Computational Notebook: Redesigning a Nanobody Against the PqqA Binding Protein

The target was the PqqA binding protein from Pseudomonadota, a small protein that binds the peptide PqqA during synthesis of the cofactor PQQ. The sequence used may be a single domain of it.

Target sequence: MVDSTVVGVAAGSVPRFRRGFRFQWEPVQNGYVLLYPEGMVKLNESAGAILREVDGQRSVQDIISALEQAFPEAGSLADDVNEFLQHAREQHWIELS

The binder was a nanobody of 120 residues, numbered sequentially along the chain rather than by an antibody scheme.

Starting design: QVQLQESGGGLVQPGGSLRLSCAASGSLSSIYTAGWYRQTPGNQRELVATINFFAIADYADSLKGRFTISRENAENTVYLQMNSLKPEDTAIYYCKYDDDRRGVDGEPYWGQGTQVTVSS

The two are predicted to dock like this:
Amino acid sequence: MVDSTVVGVAAGSVPRFRRGFRFQWEPVQNGYVLLYPEGMVKLNESAGAILREVDGQRSVQDIISALEQAFPEAGSLADDVNEFLQHAREQHWIELS
Amino acid sequence: QVQLQESGGGLVQPGGSLRLSCAASGSLSSIYTAGWYRQTPGNQRELVATINFFAIADYADSLKGRFTISRENAENTVYLQMNSLKPEDTAIYYCKYDDDRRGVDGEPYWGQGTQVTVSS
Repeated sequence: MVDSTVVGVAAGSVPRFRRGFRFQWEPVQNGYVLLYPEGMVKLNESAGAILREVDGQRSVQDIISALEQAFPEAGSLADDVNEFLQHAREQHWIELS
Repeated sequence: QVQLQESGGGLVQPGGSLRLSCAASGSLSSIYTAGWYRQTPGNQRELVATINFFAIADYADSLKGRFTISRENAENTVYLQMNSLKPEDTAIYYCKYDDDRRGVDGEPYWGQGTQVTVSS
């Protein structure tokens, strides 16, 4: 669940991958993965595309804007990307600052 | 649990059109890729089209230009518009959603199938 008390601040927060996780394209998996010391998360195509925009510098709002510009036929992506990033935080893949 | 319900199949003459629908019920995140597959007796299911979260569609080469996949996220529904139908398009059509594991690749959900028959 997105915390509604920080909607504007959540839009301004900056995601980054947590220590111990590496995001990369994996040729054997033909997709993006998150690697960590004891294993691997195989990401679906959409999750990979979202996480590819995570750089520790851009805000959530900037990432959403970039995705909407790259995929104009998708319409508004804000709620869905926020929900995914909140899930990624809950899984400890990323952190928000 | 996600349940998928296909509709829109039936009997149609060559050159005709059909629109298949696949409605998903249950708790489903929006971060999914959905698709349509078809199967004739004795054969494996073959890809017809997919559409991802960003509305990017991909089609089997032989079907480009005749079939269009689309999605309506507000209702978790995916469509396949089939035009210029040929007898070789006769098959059971299945919809597929990836999974509701919120971005983790895993076992998909499949519908029960809808018959499309193209016969003169």

All structures and outcomes here were computed; no binding has been measured. In the starting model, CDR2 supplied the greasy centre of the interface. F53 lay against the target's S46, I50, L77, D80 and V81, F54 reached S46, A49, L67, F71 and L77, and I56 rested on F71. In CDR1, S30 hydrogen-bonded to D80, while I31 touched F84 and used its backbone to bond N44. In CDR3, R102 sat against H87, G103 paired backbone to backbone with N44, V104 met V41 and W93, and D105 formed a salt bridge with K42. This design was the first reference.

1. Candidate 1 carried F54L + R101T, one substitution in CDR2 and one in CDR3. The pair was predicted to be advantageous, and candidate 1 became the reference. F54 had spread over five target residues, whereas L54 kept only F71 and L77. R101 had made slight contact with H87; T101 lay against E83 instead. Nearby, D100 gained contact with N44, including a backbone hydrogen bond, while I31 gave up its own backbone bond to N44 and moved onto D80. A smaller greasy side chain may simply have suited position 54 better, but the two substitutions were not separated.

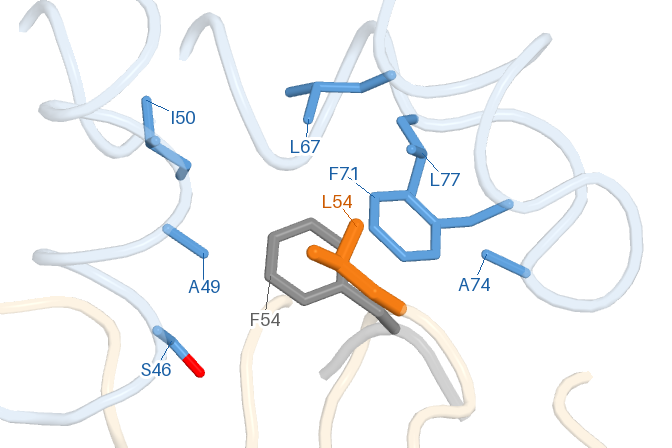
Close-up of F54L, with the old side chain in gray, the new one in orange and target residues including S46, A49, F71 and L77 in blue. Throughout, dashed lines are the polar contacts of just the one model drawn; the text counts only contacts that most of the models share.

2. Candidate 2 combined F53Y + L54P in CDR2 with D99E + G103R in CDR3. It was far inferior to the reference by the score, and the reference stood. The model gave no dependable placement, so the new contacts could not be read. In the reference, F53 covered S46, I50, L77 and D80, L54 touched F71 and L77, G103 paired with the backbone of N44, and D99 had no steady contact. One plausible problem was G103R, which put a long, charged side chain where the smallest residue had been. Four simultaneous changes left the blame unassigned.

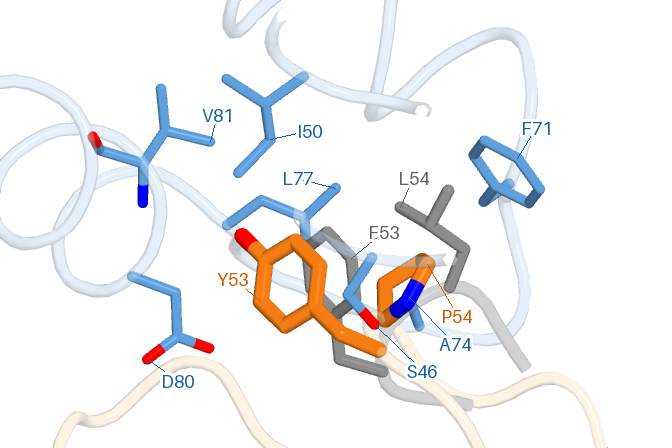
Close-up of F53Y and L54P, with target residues including S46, I50, F71, L77 and D80.

3. Candidate 3 tested F53L + L54W in CDR2 and T101L + G103M in CDR3. This set was predicted to be strongly damaging, so candidate 1 remained the reference. The four original residues had met, in turn, S46, I50, L77 and D80; F71 and L77; E83; and the backbone of N44. None of the replacements could be placed reliably. Tryptophan is much larger than leucine, so crowding near F71 and L77 was a possible cause, though the combination could not show which substitution mattered.

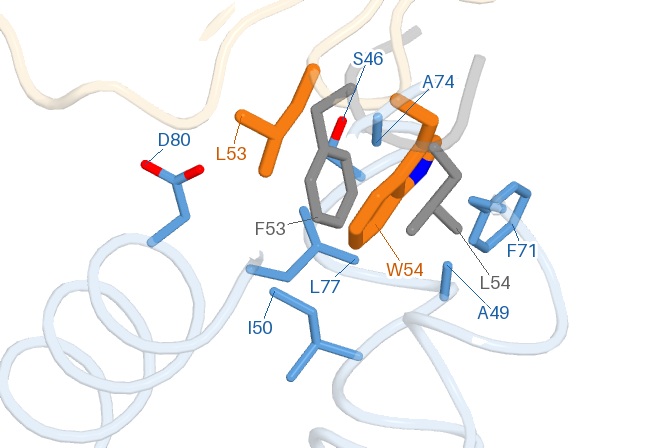
Close-up of L54W and F53L, with target residues including S46, I50, F71, L77 and D80.

4. Candidate 4 spread its substitutions over all three loops: S30D + I56Y + G103P + V104T. The modelled interface deteriorated badly, and the reference was kept. S30 had lain lightly beside D80 and E83, I56 had rested on F71, and G103 and V104 had both bonded N44 through their backbones. No trustworthy pose was available for the variant. S30D would have brought a negative charge towards two acidic target residues, which may have contributed, but the set did not isolate it.

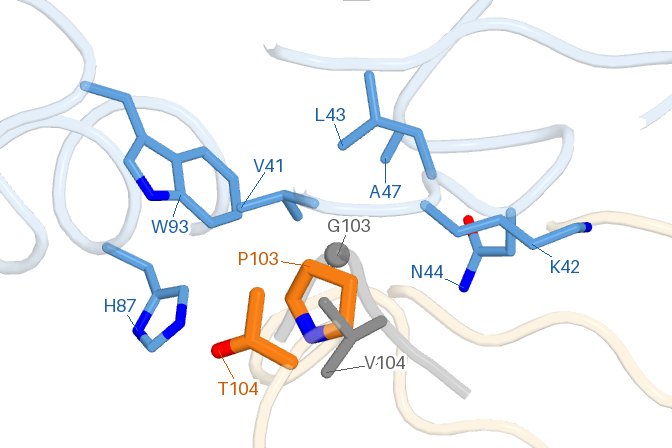
Close-up of G103P and V104T, with target residues including V41, K42, N44 and W93.

5. Candidate 5 paired I31N in CDR1 with G103E in CDR3. The pair was expected to hurt severely, and the reference was unchanged. I31 had been a greasy contact for F84 and also touched D80, while G103 had held the backbone of N44. The variant's own arrangement was too uncertain to describe. Asparagine is polar, so it was probably a poorer neighbour for F84 than isoleucine; how much of the loss belonged to G103E was not resolved.

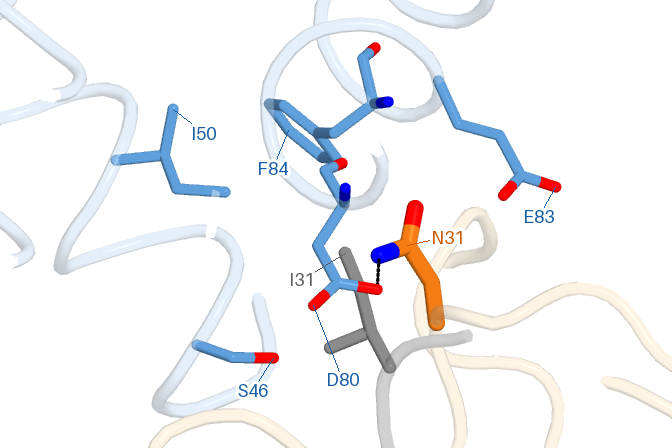
Close-up of I31N, with target residues S46, I50, D80, E83 and F84.

6. Candidate 6 changed one residue, V104P, in CDR3. By the score it was far inferior, and since nothing else differed, the predicted loss belonged to this substitution in this background. The reference stayed as it was. V104 had made a backbone hydrogen bond to N44, and the prediction offered no secure replacement for that contact. Proline restricts the backbone, so it may have disturbed the shape of the loop here.

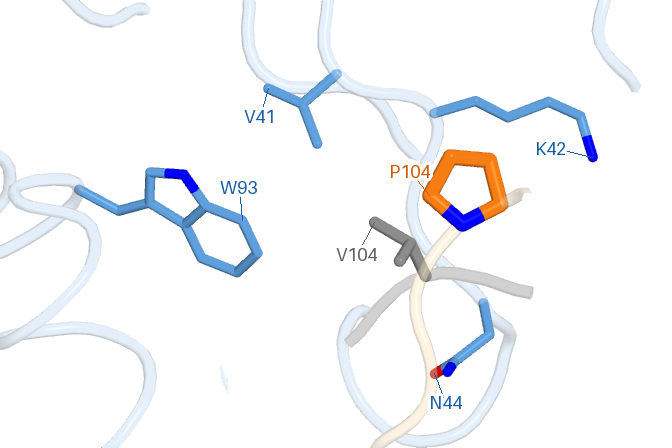
Close-up of V104P, the variant laid onto the earlier design's pose, with target residues V41, K42, N44 and W93.

7. Candidate 7 carried F53M + L54K in CDR2 and T101G + R102I in CDR3. It was predicted to be highly damaging, and the reference did not change. The reference used F53 against S46, I50, L77 and D80, L54 against F71 and L77, T101 against E83, and R102 against H87, with a backbone hydrogen bond to H87 as well. The variant's binding mode remained unclear. L54K offered a charged side chain to a greasy patch, a likely handicap, but one that could not be separated from the other three changes.

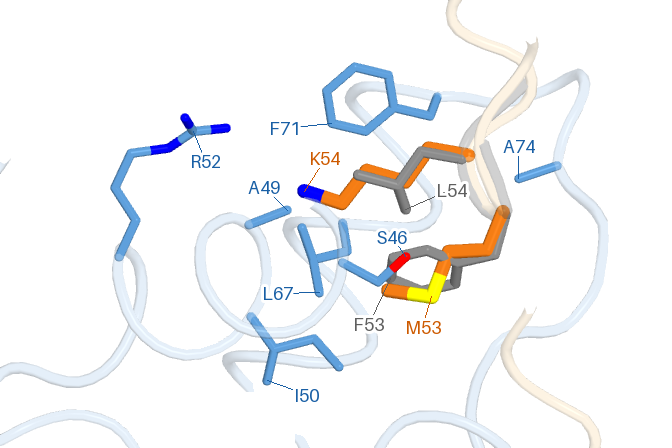
Close-up of F53M and L54K, the variant laid onto the earlier design's pose, with target residues including S46, I50 and F71.

8. Candidate 8 changed I56V alone, in CDR2. The substitution was predicted to be advantageous, and candidate 8 became the new reference. Isoleucine had rested on F71, and valine did the same. Valine is slightly smaller but equally greasy, so the character of the contact was preserved. The listed contacts did not explain why the score improved.

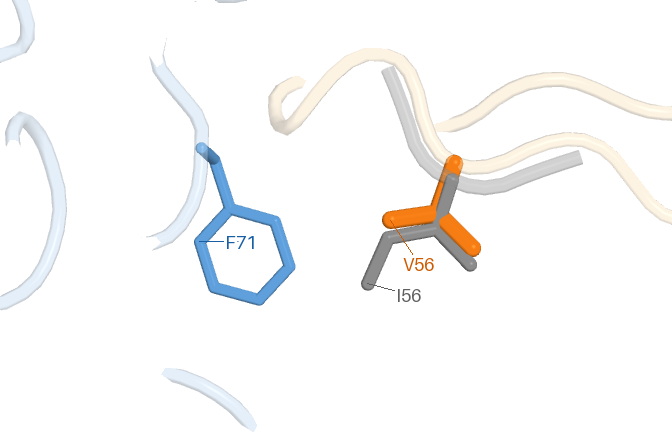
Close-up of I56V beside target residue F71.

9. Candidate 9 joined I31N in CDR1 to F53K in CDR2. Its modelled interface was much worse than that of the reference, which was retained. I31 had touched D80 and F84, and F53 had covered S46, I50, L77 and D80. With no reliable pose, the fate of these contacts was unknown. Both substitutions replaced greasy side chains with polar or charged ones, which probably suited I50, L77 and F84 poorly, but their separate effects were not tested.

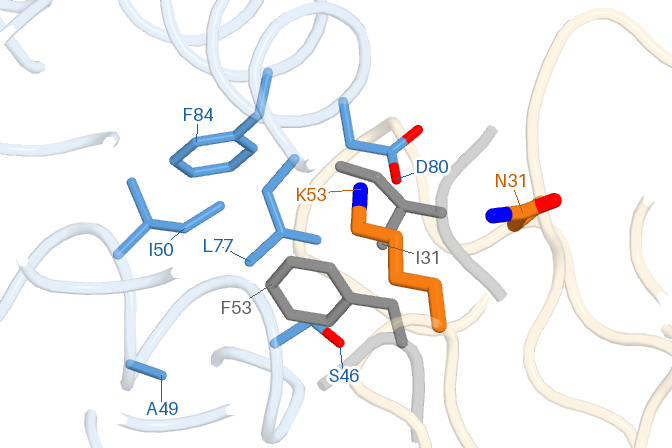
Close-up of F53K and I31N, with target residues including S46, I50, L77, D80 and F84.

10. Candidate 10 placed D98E + V104P in CDR3. The pair was strongly inferior by the score, leaving candidate 8 as the reference. D98 had no steady contact with the target. V104 had bonded N44 through its backbone and lain against W93. Where P104 would sit could not be judged. Proline's stiffness may again have disturbed the loop, and D98E evidently did not rescue the prediction.

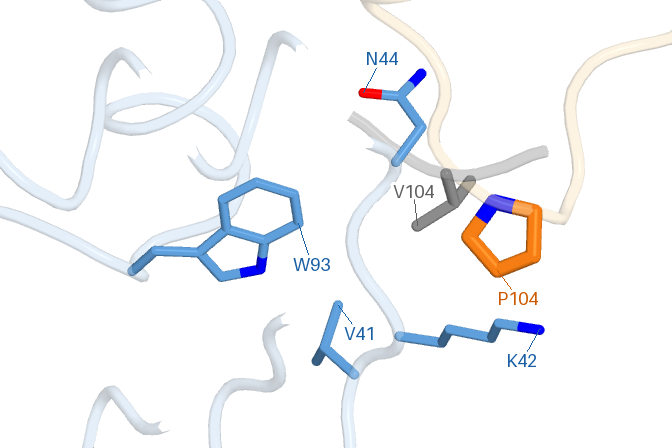
Close-up of V104P, with target residues V41, K42, N44 and W93.

11. Candidate 11 combined S30G in CDR1 with L54I in CDR2. It was predicted to be damaging, though not drastically so, and the reference was kept. Here the pose remained readable. S30 had hydrogen-bonded to D80 and E83, while G30 only grazed D80. I54 still touched F71 and L77, as L54 had, but the neighbouring F53 lost D80. Glycine has no polar side chain to replace serine's bonds, which may have been part of the cost; the share due to L54I was unknown.

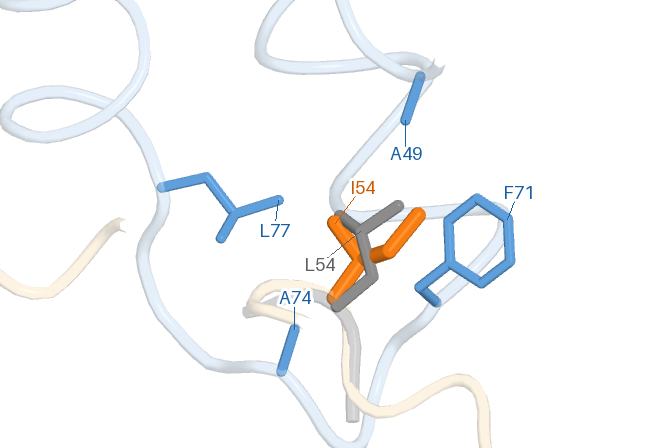
Close-up of L54I, with target residues A49, F71, A74 and L77.

12. Candidate 12 brought together S30T + F53S + V56G + T101D. The set was expected to hurt greatly, and candidate 8 continued as the reference. S30 had bonded D80 and E83, F53 had filled the area around S46, I50, L77 and D80, V56 had met F71, and T101 had touched E83. The variant yielded no firm pose. Serine and glycine removed most of the greasy bulk at positions 53 and 56, a probable weakness, although all four substitutions were tested at once.

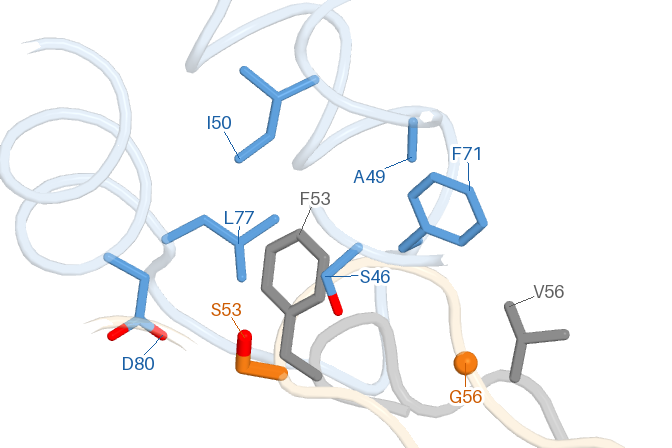
Close-up of F53S and V56G, with target residues including S46, I50, F71, L77 and D80.

13. Candidate 13 carried A34M in CDR1 with D98E + V104P + G106A in CDR3. The modelled interface improved, and candidate 13 became the reference. P104 exchanged V104's contacts with N44 and W93 for K42 and L43. Positions 34, 98 and 106 had no steady target contact before or after. Elsewhere, I31 moved from D80 onto A47 and I50, S30 gave up its bond to D80 but lay against E83, and D100 lost its backbone bond to N44. Candidate 10 had contained D98E + V104P in the same background, so the reversal depended on adding A34M, G106A or both. They may have acted through the binder's own shape, but the contacts did not show how.

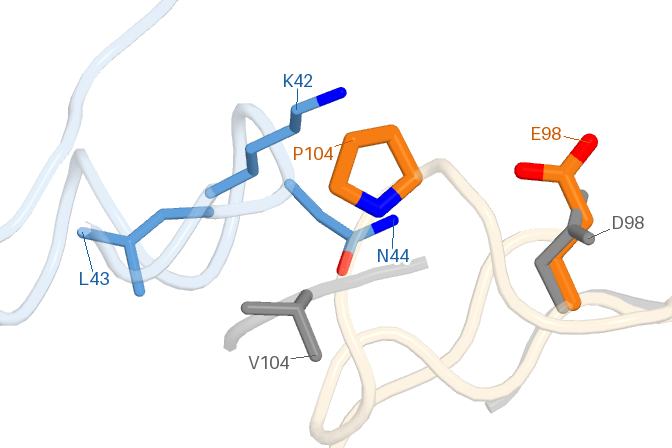
Close-up of V104P and D98E, the old binder laid onto the new pose, with target residues K42, L43 and N44.

14. Candidate 14 tested L54Y in CDR2 together with D100V in CDR3. It was far inferior to the reference, which stayed in place. L54 had rested on F71 and L77, while D100 had lain against N44 and hydrogen-bonded to S46. The replacements had no well-defined position. Valine's side chain cannot make a hydrogen bond like the one D100 made to S46, a probable source of loss, but L54Y was also present.

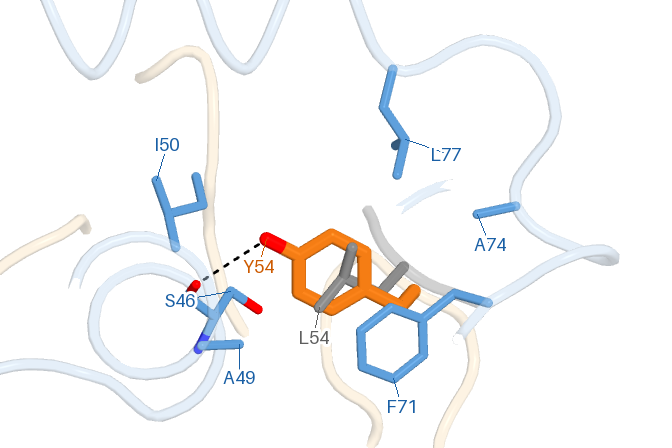
Close-up of L54Y, with target residues including S46, I50, F71 and L77.

15. Candidate 15 carried S30T in CDR1 and F53H in CDR2. The pair was predicted to be severely damaging, so the reference was not replaced. S30 had touched E83, and F53 had covered S46, I50, L77 and D80. The model could not settle the variant's placement. Histidine is more polar than phenylalanine, which may have made it a weaker partner for I50 and L77. S30T could not be excluded as a contributor.

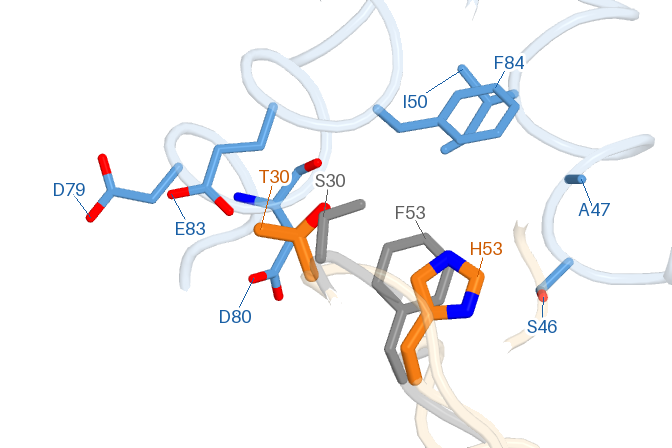
Close-up of F53H and S30T, the variant laid onto the earlier design's pose, with target residues including S46, I50, D80 and E83.

16. Candidate 16 made one substitution, D100T, in CDR3. It was far worse by the score, a predicted loss that belonged to this change alone, and candidate 13 remained the reference. D100 had met N44 and hydrogen-bonded to S46; the contacts of T100 could not be established. Threonine is polar but uncharged, so losing the acidic group was the likeliest reason for the fall.

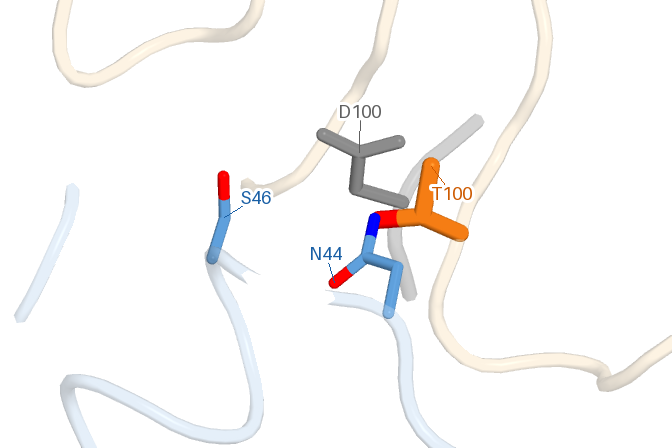
Close-up of D100T, with target residues N44 and S46.

17. Candidate 17 combined F53L in CDR2 with D100E in CDR3. It was predicted to be inferior, by a moderate margin, and the reference was retained. L53 kept L77 and D80 but lost S46 and I50. E100 still met N44 and bonded S46, and it added hydrogen bonds to the backbones of S46 and A47. N52 gained bonds to E45 and S46, while G103 lost its backbone bond to N44. Leucine's smaller, non-aromatic side chain may have covered the site less fully, and the extra polar contacts did not make up the difference.

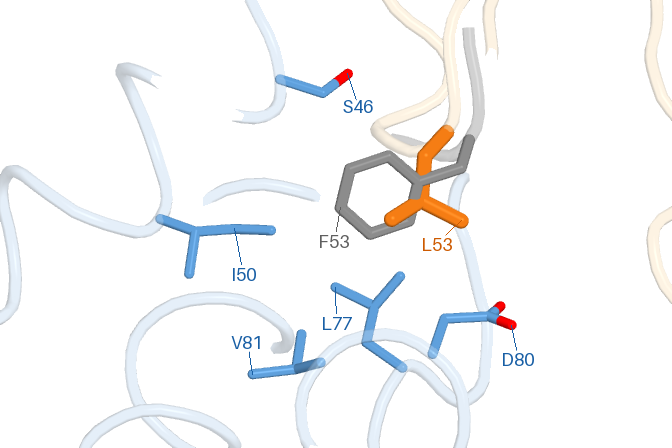
Close-up of F53L, with target residues S46, I50, L77, D80 and V81.

Candidate 13 was the best design overall, predicted to be far better than the starting design. It differed from the start by A34M, F54L, I56V, D98E, R101T, V104P and G106A.

Final design: QVQLQESGGGLVQPGGSLRLSCAASGSLSSIYTMGWYRQTPGNQRELVATINFLAVADYADSLKGRFTISRENAENTVYLQMNSLKPEDTAIYYCKYEDDTRGPDAEPYWGQGTQVTVSS

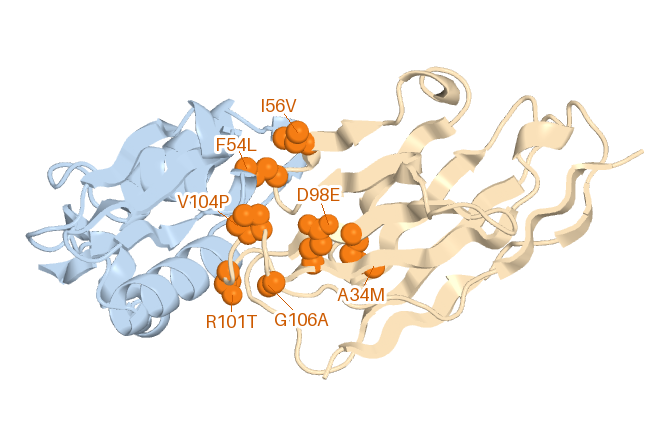
The whole final complex, with the target in pale blue, the binder in pale orange and the side chains that differ from the start as orange spheres.

For this target, the predictions favored a greasy CDR2 centre flanked by precise polar contacts in CDR3. At binder position 53, phenylalanine served S46, I50, L77 and D80; tyrosine, leucine, methionine, lysine, serine and histidine all appeared in losing candidates, though never alone. Position 54 favored leucine against F71 and L77, with isoleucine, tyrosine, tryptophan, lysine and proline all in losing sets. At position 56, valine against F71 was the clearest small gain in fit. Isoleucine at 31 was worth keeping beside A47, I50 and F84, since asparagine fell short in both combinations that held it.

In CDR3, D100 was best left as aspartate near N44 and S46: threonine alone was strongly damaging, while glutamate came only with F53L. Glycine at 103 was the safer choice for the backbone contact with N44, as every larger residue tried there sat in a losing set. D105 kept its salt bridge with K42 throughout the accepted designs and was never varied. Proline at 104 was favored only alongside A34M and G106A, a reminder that residues away from the target can decide whether a contact residue is tolerated. The main things to avoid were polar or charged replacements in the greasy CDR2 patch, bulk at 103 and loss of the acid at 100.